Designing an antibody against a TusE/DsrC/DsvC family sulfur relay protein

Our target was a TusE/DsrC/DsvC family sulfur relay protein from Thermanaerosceptrum fracticalcis, with this sequence: MAMARMDREGYLVDWSEWDEEVAQVLARDEGIEHLTEKHWLVISFIRNYYEDFQQIPSLRKICTHTGLNTLEIYRLFPSGPVRGPCRIAGLSSLSGC

We started from this antibody Fv, numbered sequentially along each chain: VH: QVQLVQSGAEVKKPGSSVKVSCKASGYSVSVHAIHWVRQAPGQGLEWMGWIVIIVGVAQYNEKFKGRVTITADKSTSTAYMELSSLRSEDTAVYYCARRQRRQYYWGQGTTVTVSS VL: DIQMTQSPSSLSASVGDRVTITCKASQNIDNALAWYQQKPGKAPKSLISSQNTLASGVPSRFSGSGSGTDFTLTISSLQPEDFATYFCQQLSDPPRTFGQGTKVEIK

Modelled complex:
């Protein structure tokens, strides 16, 4: 794995360097051994939402667009249902994580 | 850089099915959503659903309840939309579209004509 | 479903005119609104995202404004290549519904 550049809070510095391998590295740092289909559904929604709006979706929008309930999202992302997947999606504290 | 190439026009009878392909090229295609949108002659645009190629699980407009299936083949970077139990009102141009750099890139469209 | 109502459904204008098209959502969609241009026989083309962000290569005469439920697309000085149909789309909640379209015709 090429060395991913992280800020002081552990967020990816350069959005354009994100890929599946970077996501997997960030996930393992979050305590997620393997990204499942449900993980990817949330992560990909957040990335696509940010591409559209330059904003982080609310938890309500994540639930509505993925079909997952809040409990499922909490189980998928130990560090929080928005912060966890936001970081794994390669977004930073400057993006509003 | 981003290109979406769709399969060719189809003429179908009511009650049959159609499967339209959408081959995507460009960087990071597996993680970006592919949307399906149709447009009946002289009408507006209708969102049918989307899929992310790496996810492989689609989300649908409820209007098409049980008639639409959206799939993907990661190895070929191709998304598919299959519409079954065709009716005359399904006559439309079917587009796939992908987002990159805050804009959607659209396929050329696939004309599906449903007539007896 | 969130209904998107565009007005007017059509308009006639001359080159150089200022053109305003409105789009109203049946519920609050914050800034989750995109605008598209479509010419006959062609796929739609992205103009604006997040109600006010121009897509790459779109001339600055196009601008978007509004939030919540009421949105406006403005063409400040209409050019010959701008005669087309314009659509809004909400991206807030699925299904991602479109407005009915506004046809801009040469006077």
């Amino acid at each position: 794995m090429a060395m991913a550049r992280m800020d002081r809070e552990g967020y990816l510095v350069d959005w354009s360097e994100w890929d599946e391998e970077v996501a997997q590295v960030l996930a393992r740092d979050e305590g997620i051994e393997h990204l499942t289909e449900k993980h990817w559904l949330v992560i990909s929604f957040i990335r696509n939402y940010y591409e559209d709006f330059q904003q982080i979706p609310s938890l309500r929008k994540i639930c509505t667009h993925t079909g997952l309930n809040t409990l499922e999202i909490y189980r998928l992302f130990p560090s929080g249902p928005v912060r966890g997947p936001c970081r794994i999606a390669g977004l930073s504290s400057l993006s509003g994580c | 850089q981003v290109q979406l190439v769709q399969s060719g026009a189809e003429v179908k009878k009511p009650g049959s099915s159609v499967k339209v392909s959408c081959k995507a090229s460009g960087y990071s295609v597996s993680v970006h959503a592919i949307h399906w949108v149709r447009q009946a002659p002289g009408q507006g645009l209708e969102w049918m659903g989307w899929i992310v190629i790496i996810v492989g699980v689609a989300q649908y407009n409820e209007k098409f309840k049980g008639r639409v299936t959206i799939t993907a083949d990661k190895s070929t970077s191709t998304a598919y939309m299959e519409l079954s139990s065709l009716r005359s009102e399904d006559t439309a141009v079917y587009y796939c579209a992908r987002r990159q750099r805050r804009q959607y890139y659209w396929g050329q469209g696939t004309t599906v004509t449903v007539s007896s | 479903d969130i209904q998107m109502t565009q007005s007017p459904s059509s308009l006639s204008a001359s080159v150089g005119d200022r053109v305003t098209i409105t789009c109203k959502a049946s519920q609050n969609i914050d800034n989750a609104l995109a605008w598209y241009q479509q010419k006959p026989g062609k796929a739609p083309k992205s103009l604006i995202s997040s109600q006010n962000t121009l897509a790459s290569g779109v001339p600055s005469r196009f601008s978007g404004s509004g939030s919540g439920t009421d949105f406006t697309l403005t063409i400040s000085s209409l050019q010959p290549e701008d005669f087309a149909t314009y659509f809004c789309q909400q991206l807030s909640d699925p299904p991602r519904t479109f407005g009915q379209g506004t046809k801009v015709e040469i006077k």

Everything said here about structure and binding comes from computational prediction, and none of it was measured.

The first trial was heavy Q59N, and there was reason to expect that it made binding neither stronger nor weaker. Heavy Gln59, in CDR-H2, had only grazed the target's Leu41 and His65. Asparagine keeps the amide on a shorter stem, but this variant could not be placed reliably on the target. We kept the starting design.

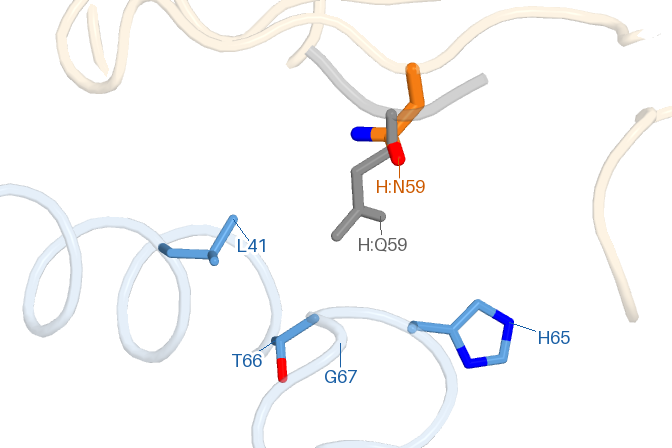
Heavy Q59N is shown near the target's Leu41, His65, Thr66 and Gly67, with the old side chain gray, the new one orange and target residues blue. Here and below, any dashes link polar atoms that lie close in one sampled model; the text goes by what most predictions agree on, which may be fewer bonds.

Trial two combined heavy V31P, R102S and Y104F, and its predicted binding trailed that of the best design so far. Heavy Val31 had rested against the target's Trp18 and made a backbone hydrogen bond to Asn48. Heavy Arg102 had lain against the target's Gln54, while heavy Tyr104 had no lasting contact. Proline restricts a loop's backbone and serine lacks arginine's reach, so either might have hurt, but without a dependable model of the complex we could not tell. All three were dropped.

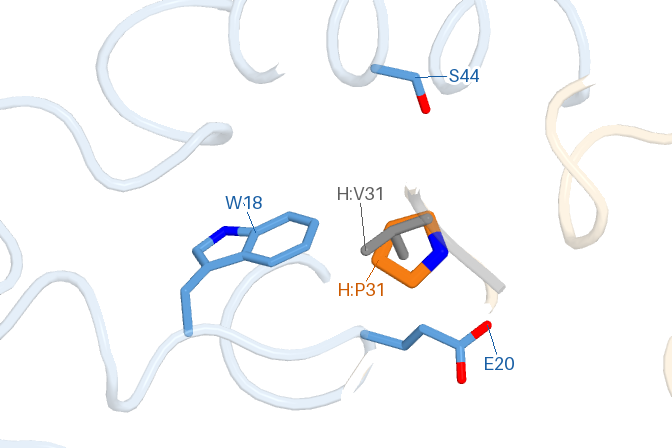
Heavy V31P is shown with the target's Trp18, Glu20 and Ser44.

Under heavy S30A, our third trial, predicted binding was essentially unaffected. Heavy Ser30, in CDR-H1, had just brushed the target's Glu20, so its hydroxyl may have had little to contribute. The alanine variant's position on the target was uncertain, and serine stayed.

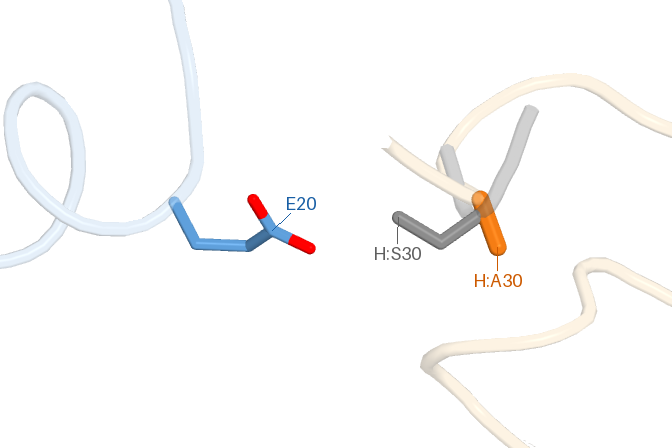
Heavy S30A is shown with the target's Glu20.

In trial four, the heavy R99T variant gained predicted affinity. Heavy Arg99, in CDR-H3, had lain against the target's Glu51 and Asp52 and formed a salt bridge with Asp52. Threonine still touched that aspartate, now with a hydrogen bond. Meanwhile heavy Arg102 gained a backbone-to-backbone hydrogen bond with the target's Glu51 and settled against Asp52 and Phe53. So giving up a salt bridge need not be costly; perhaps the smaller residue let the whole loop sit closer. This became the best design so far.

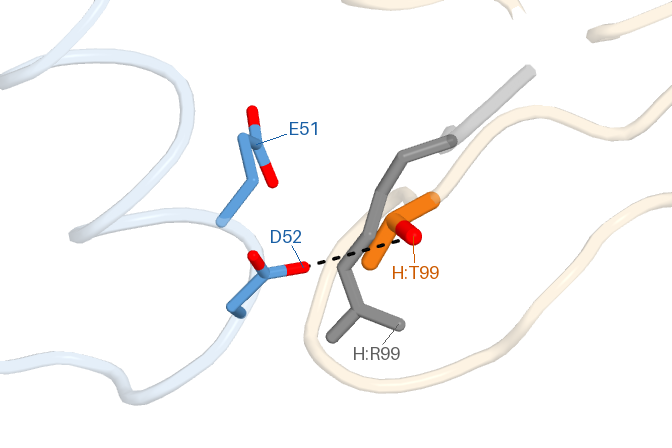
Heavy R99T is shown with the target's Glu51 and Asp52.

Trial five tried light R96S, and the variant was predicted to bind far worse. Light Arg96, in CDR-L3, had supplied the remaining salt bridge to the target's Asp52. Serine is short and uncharged, and no trustworthy bound arrangement emerged with it. A reasonable inference is that a cluster of target acids could spare one arginine but still needed this one. We kept it.

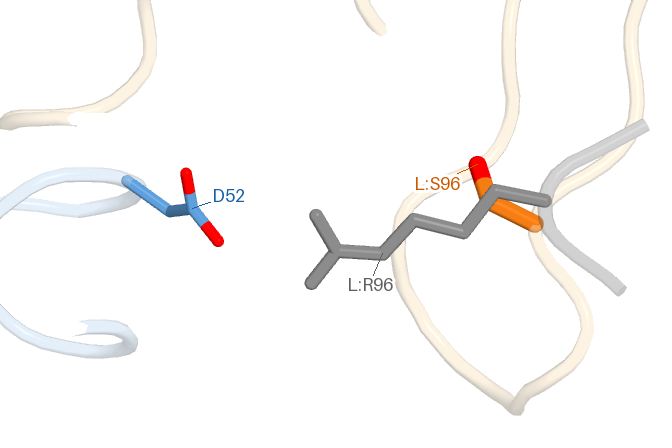
Light R96S is shown with the target's Asp52, the variant laid onto the earlier design's pose.

Binding-wise, the heavy A33Y variant of trial six was greatly improved in the predictions. Heavy Ala33, in CDR-H1, had offered only a backbone hydrogen bond to the target's Asn48. Tyrosine preserved that bond and added packing against the same residue. The effects also spread: heavy Tyr27 now touched and hydrogen-bonded to the target's Trp15, and heavy Val55 reached the target's Glu37, although heavy Arg102 came away from the target's Asp52 and Phe53. The ring may have filled spare room and helped seat the loop. We carried it forward.

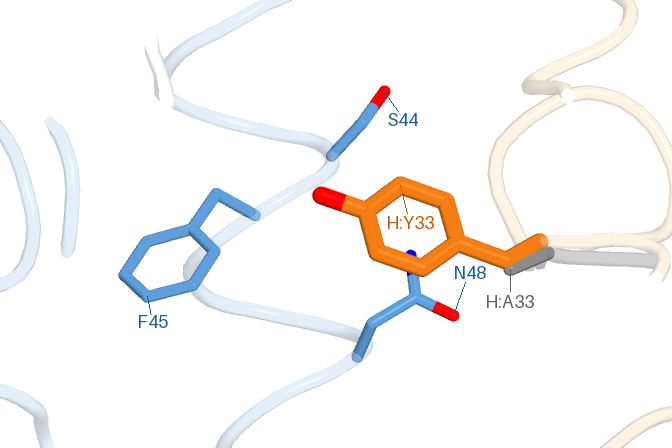
Heavy A33Y is shown with the target's Ser44, Phe45 and Asn48.

Trial seven brought together heavy G56S and R101K with light A32R and A55L, and there was reason to expect stronger binding. Light Ala32, in CDR-L1, had simply touched the target's Phe53. Arginine kept that contact and was long enough to hydrogen-bond to the target's Tyr49 and Gln55. Heavy Lys101 retained the backbone bond that arginine had made to the target's Glu51, and heavy position 56 and light position 55 had no persistent contact before or after. Heavy Gln59 lost a bond to the backbone of the target's His65. Light Arg32 made the most visible addition, but it was not tested alone. All four went into the best design so far.

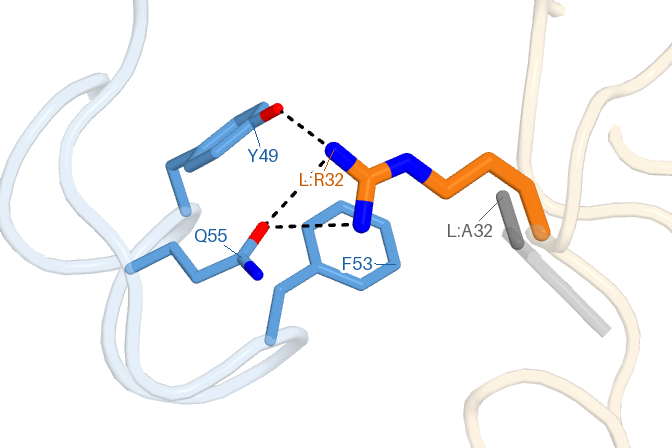
Light A32R is shown with the target's Tyr49, Phe53 and Gln55.

In trial eight, predicted binding by the heavy Q59T variant resembled that of the best design so far. The glutamine had been skimming the target's His65, and the shorter threonine made no regular contact. Together with the asparagine result, this suggested that little depended on this side chain. Glutamine stayed.

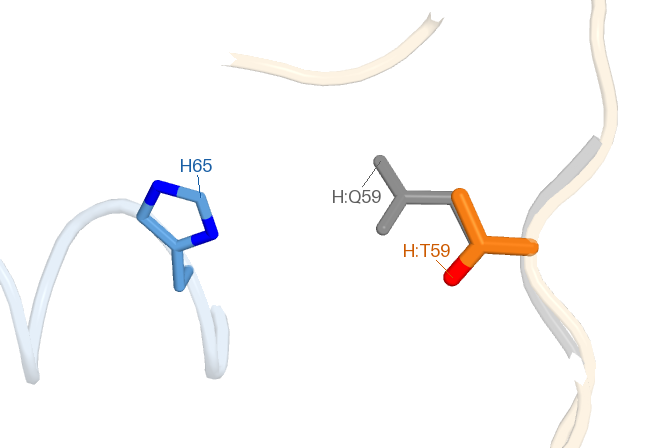
Heavy Q59T is shown with the target's His65.

Under heavy Y27F, trial nine, predicted binding was worse. Heavy Tyr27 had hydrogen-bonded to the target's Trp15 and Glu51 and packed against Trp15 and Ser16. Phenylalanine lacks only the hydroxyl, yet it held none of those contacts, which suggests that the hydroxyl had tethered the ring. Heavy Ser28 also lost its bond to the target's Arg47, and heavy Tyr33 traded the target's His65 for Ser44 and Phe45. We set the replacement aside.

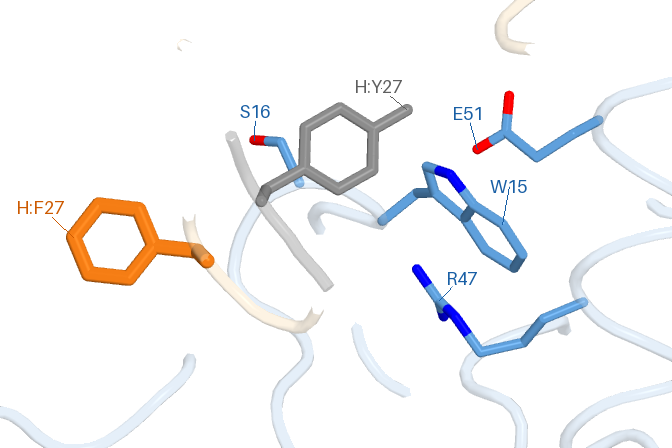
Heavy Y27F is shown with the target's Trp15, Ser16, Arg47 and Glu51.

Trial ten combined heavy S30D and Y33F with light R96S, and the variant lost a great deal of predicted affinity. Heavy Ser30 had by now been hydrogen-bonding to the target's Glu20, and aspartate put a negative charge beside that acid. Heavy Phe33 kept its hold on the target's Asn48 and touched Phe45, but lost tyrosine's packing and hydrogen bond with His65. Light Ser96 gave up the salt bridge to the target's Asp52. The antibody shifted, and heavy Tyr27 left the target's Trp15 and Ser16. Since light R96S had been very damaging alone, we could not say what the other two cost. None was kept.

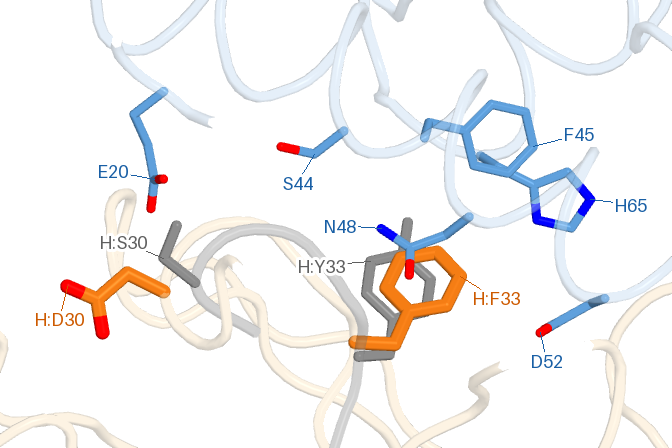
Heavy Y33F and S30D are shown with the target's Glu20, Ser44, Phe45, Asn48, Asp52 and His65.

Trial eleven made heavy Y27G and V52I with light R32E and L91F, and this variant was expected to bind far worse. Some of the changes looked attractive. Light Glu32 formed a salt bridge with the target's Lys61, though arginine's bond to Gln55 was gone. Heavy Ile52 packed against the target's Leu41 and Ser44, where valine had only grazed Ser44, and light Phe91 met the target's Phe53 as leucine had. But glycine erased the contacts of heavy Tyr27, the antibody moved, and heavy Ser28 and Val31 lost bonds to the target's Arg47 and Asn48, respectively. The local gains apparently could not offset a loosened CDR-H1, and we discarded the set.

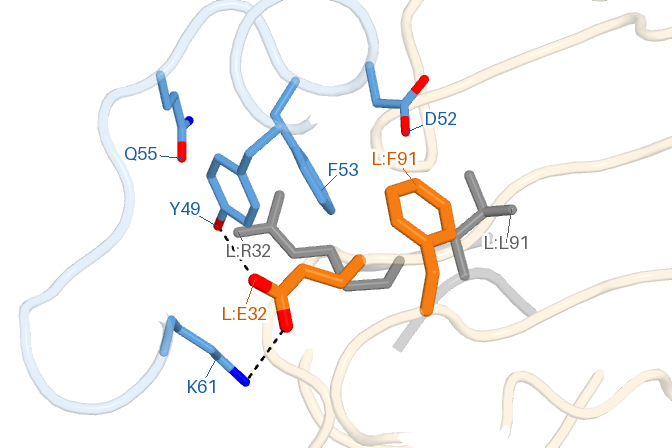
Light R32E and L91F are shown with the target's Tyr49, Asp52, Phe53, Gln55 and Lys61.

Binding-wise, the heavy S28Y variant of trial twelve was predicted to be impaired. Heavy Ser28 had touched the target's Trp18 and hydrogen-bonded to Arg47. Tyrosine kept only the Trp18 contact, and its neighbor, heavy Tyr27, came off the target's Trp15 and Ser16. A bulky ring here probably disturbed the fit of the loop, so serine remained.

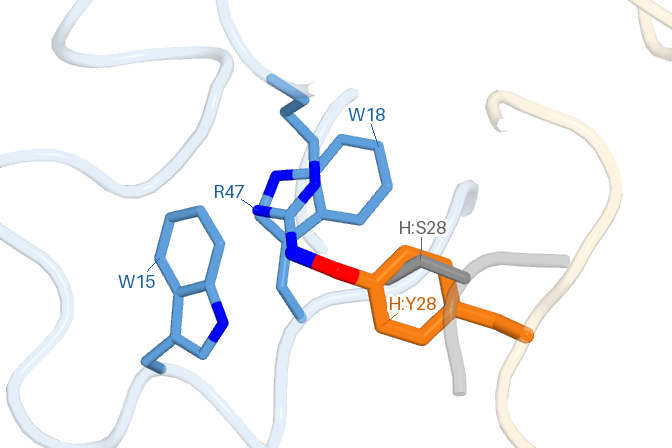
Heavy S28Y is shown with the target's Trp15, Trp18 and Arg47.

For trial thirteen, heavy T99V with light R32K and S92Y, there was reason to expect stronger binding. Valine is about threonine's size, and heavy Val99 still packed against the target's Glu51 and Asp52. It could not hydrogen-bond to Asp52, but heavy Tyr104 now did. Light Lys32 stayed on the target's Phe53 without arginine's bonds to Tyr49 and Gln55, so those were evidently dispensable here. Light Tyr92 made a backbone hydrogen bond to the target's Lys61, which serine had scarcely touched. The contacts did not single out a cause, and the three together became the best design so far.

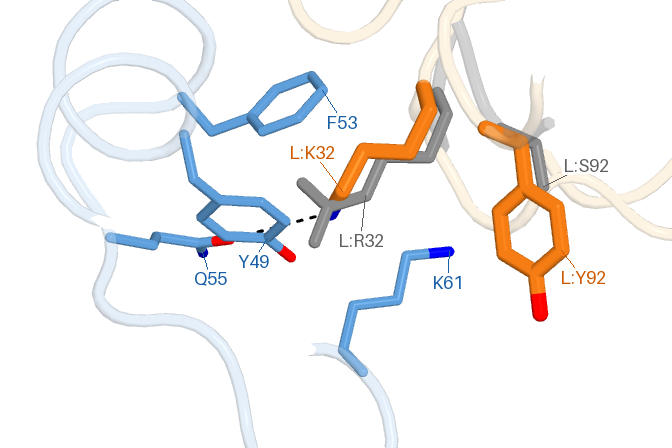
Light R32K and S92Y are shown with the target's Tyr49, Phe53, Gln55 and Lys61.

Trial fourteen combined heavy Y27N, V31I and R102M with light Y92G, and its predicted binding resembled that of the best design so far. Heavy Asn27 gave up tyrosine's bonds and only skimmed the target's Ser16 and Trp18. Light Gly92 lost the target's Lys61, as did light Asp93, which had formed a salt bridge with it. On the other hand, heavy Ile31 extended valine's packing on the target's Trp18 and Trp40 to Ile43, Ser44 and Arg47. Heavy Met102 kept the backbone bond to the target's Glu51 and packed on Phe53 as well as Gln54. Gains may have balanced losses, which would make heavy Tyr27 replaceable given support elsewhere. We adopted none of these.

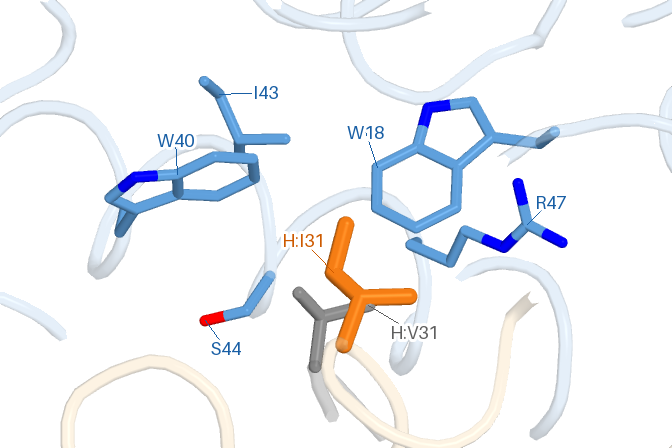
Heavy V31I is shown with the target's Trp18, Trp40, Ile43, Ser44 and Arg47.

Under light Y92F, trial fifteen, predicted binding was about the same. Both residues bonded to the target's Lys61 through their own backbone, which would explain why this hydroxyl could be spared when that of heavy Tyr27 could not. Tyrosine stayed.

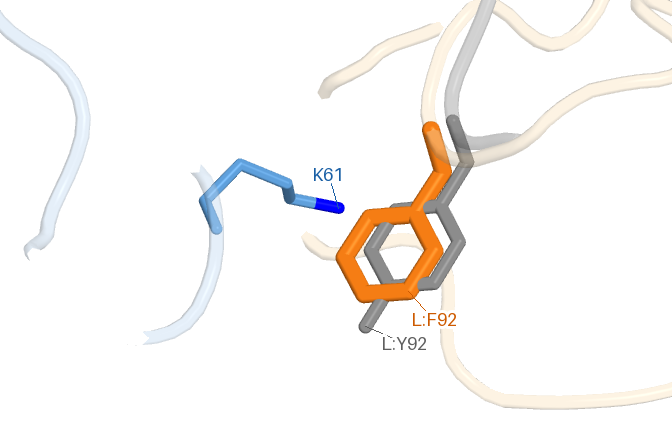
Light Y92F is shown with the target's Lys61.

In trial sixteen, the variant with heavy Y27N, V52N and V99H and light S50I lost much of its predicted affinity. Heavy Asn27 had no stable contact. Heavy Asn52 hydrogen-bonded to the target's Ser44, where valine had packed, and touched Leu41. Heavy His99 bonded to the target's Asp52 but lost valine's packing on Glu51, and light Ile50 lay against the target's Phe53, which serine had only brushed. Meanwhile heavy Ser28 left the target's Trp18 and Arg47, and heavy Val31 left Trp40. Again new contacts coincided with a looser CDR-H1, though no single replacement could be blamed. The set was dropped.

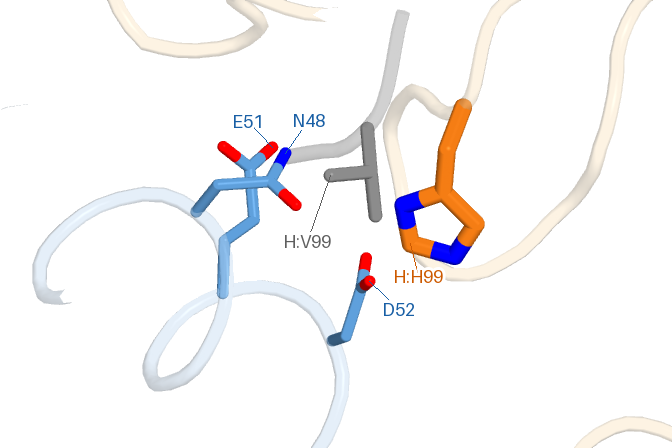
Heavy V99H is shown with the target's Asn48, Glu51 and Asp52.

The best design overall came from trial thirteen. It carried heavy A33Y, G56S, R99V and R101K with light A32K, A55L and S92Y, had a confidently modelled interface, and was predicted to bind far better than the start.

Here is its sequence: VH: QVQLVQSGAEVKKPGSSVKVSCKASGYSVSVHYIHWVRQAPGQGLEWMGWIVIIVSVAQYNEKFKGRVTITADKSTSTAYMELSSLRSEDTAVYYCARVQKRQYYWGQGTTVTVSS VL: DIQMTQSPSSLSASVGDRVTITCKASQNIDNKLAWYQQKPGKAPKSLISSQNTLLSGVPSRFSGSGSGTDFTLTISSLQPEDFATYFCQQLYDPPRTFGQGTKVEIK

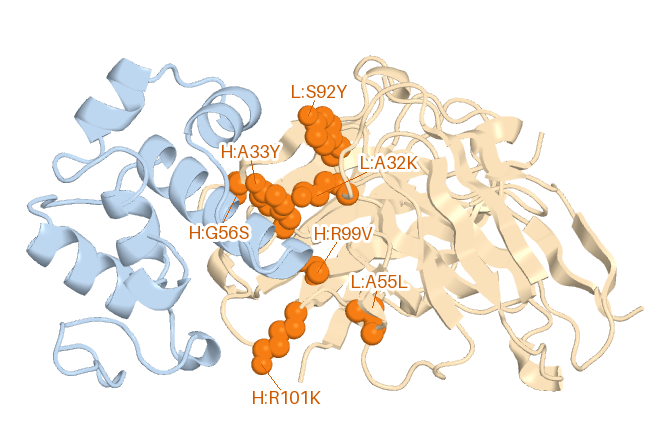
The final complex is shown with the target pale blue, the antibody pale orange and the side chains that differ from the start as orange spheres.

So what does this target want? The predictions favor a well-seated CDR-H1: tyrosine at heavy 33 against the target's Asn48 and His65, tyrosine at heavy 27 reaching Trp15 and Glu51, a small polar residue at heavy 28 for Arg47, and a branched hydrophobic one at heavy 31 over Trp18 and Trp40. In the final model, hydrophobic CDR-H2 residues covered the neighboring surface around the target's Trp40, Leu41 and Ser44.

At the target's Glu51 and Asp52, they favor arginine at light 96, a compact threonine or valine at heavy 99, and backbone bonds from CDR-H3. Light 32 and 91 flanked the target's Phe53, and the better designs had a long, positive side chain at light 32. Heavy 59 and the hydroxyl at light 92 appeared to matter little.

Above all, the predictions argue against losing light Arg96, and also against phenylalanine at heavy 27 or a bulky ring at heavy 28. More tentatively, since these were seen only in combinations, they discourage an acid beside the target's Glu20 and new contacts that come at the expense of the CDR-H1 fit.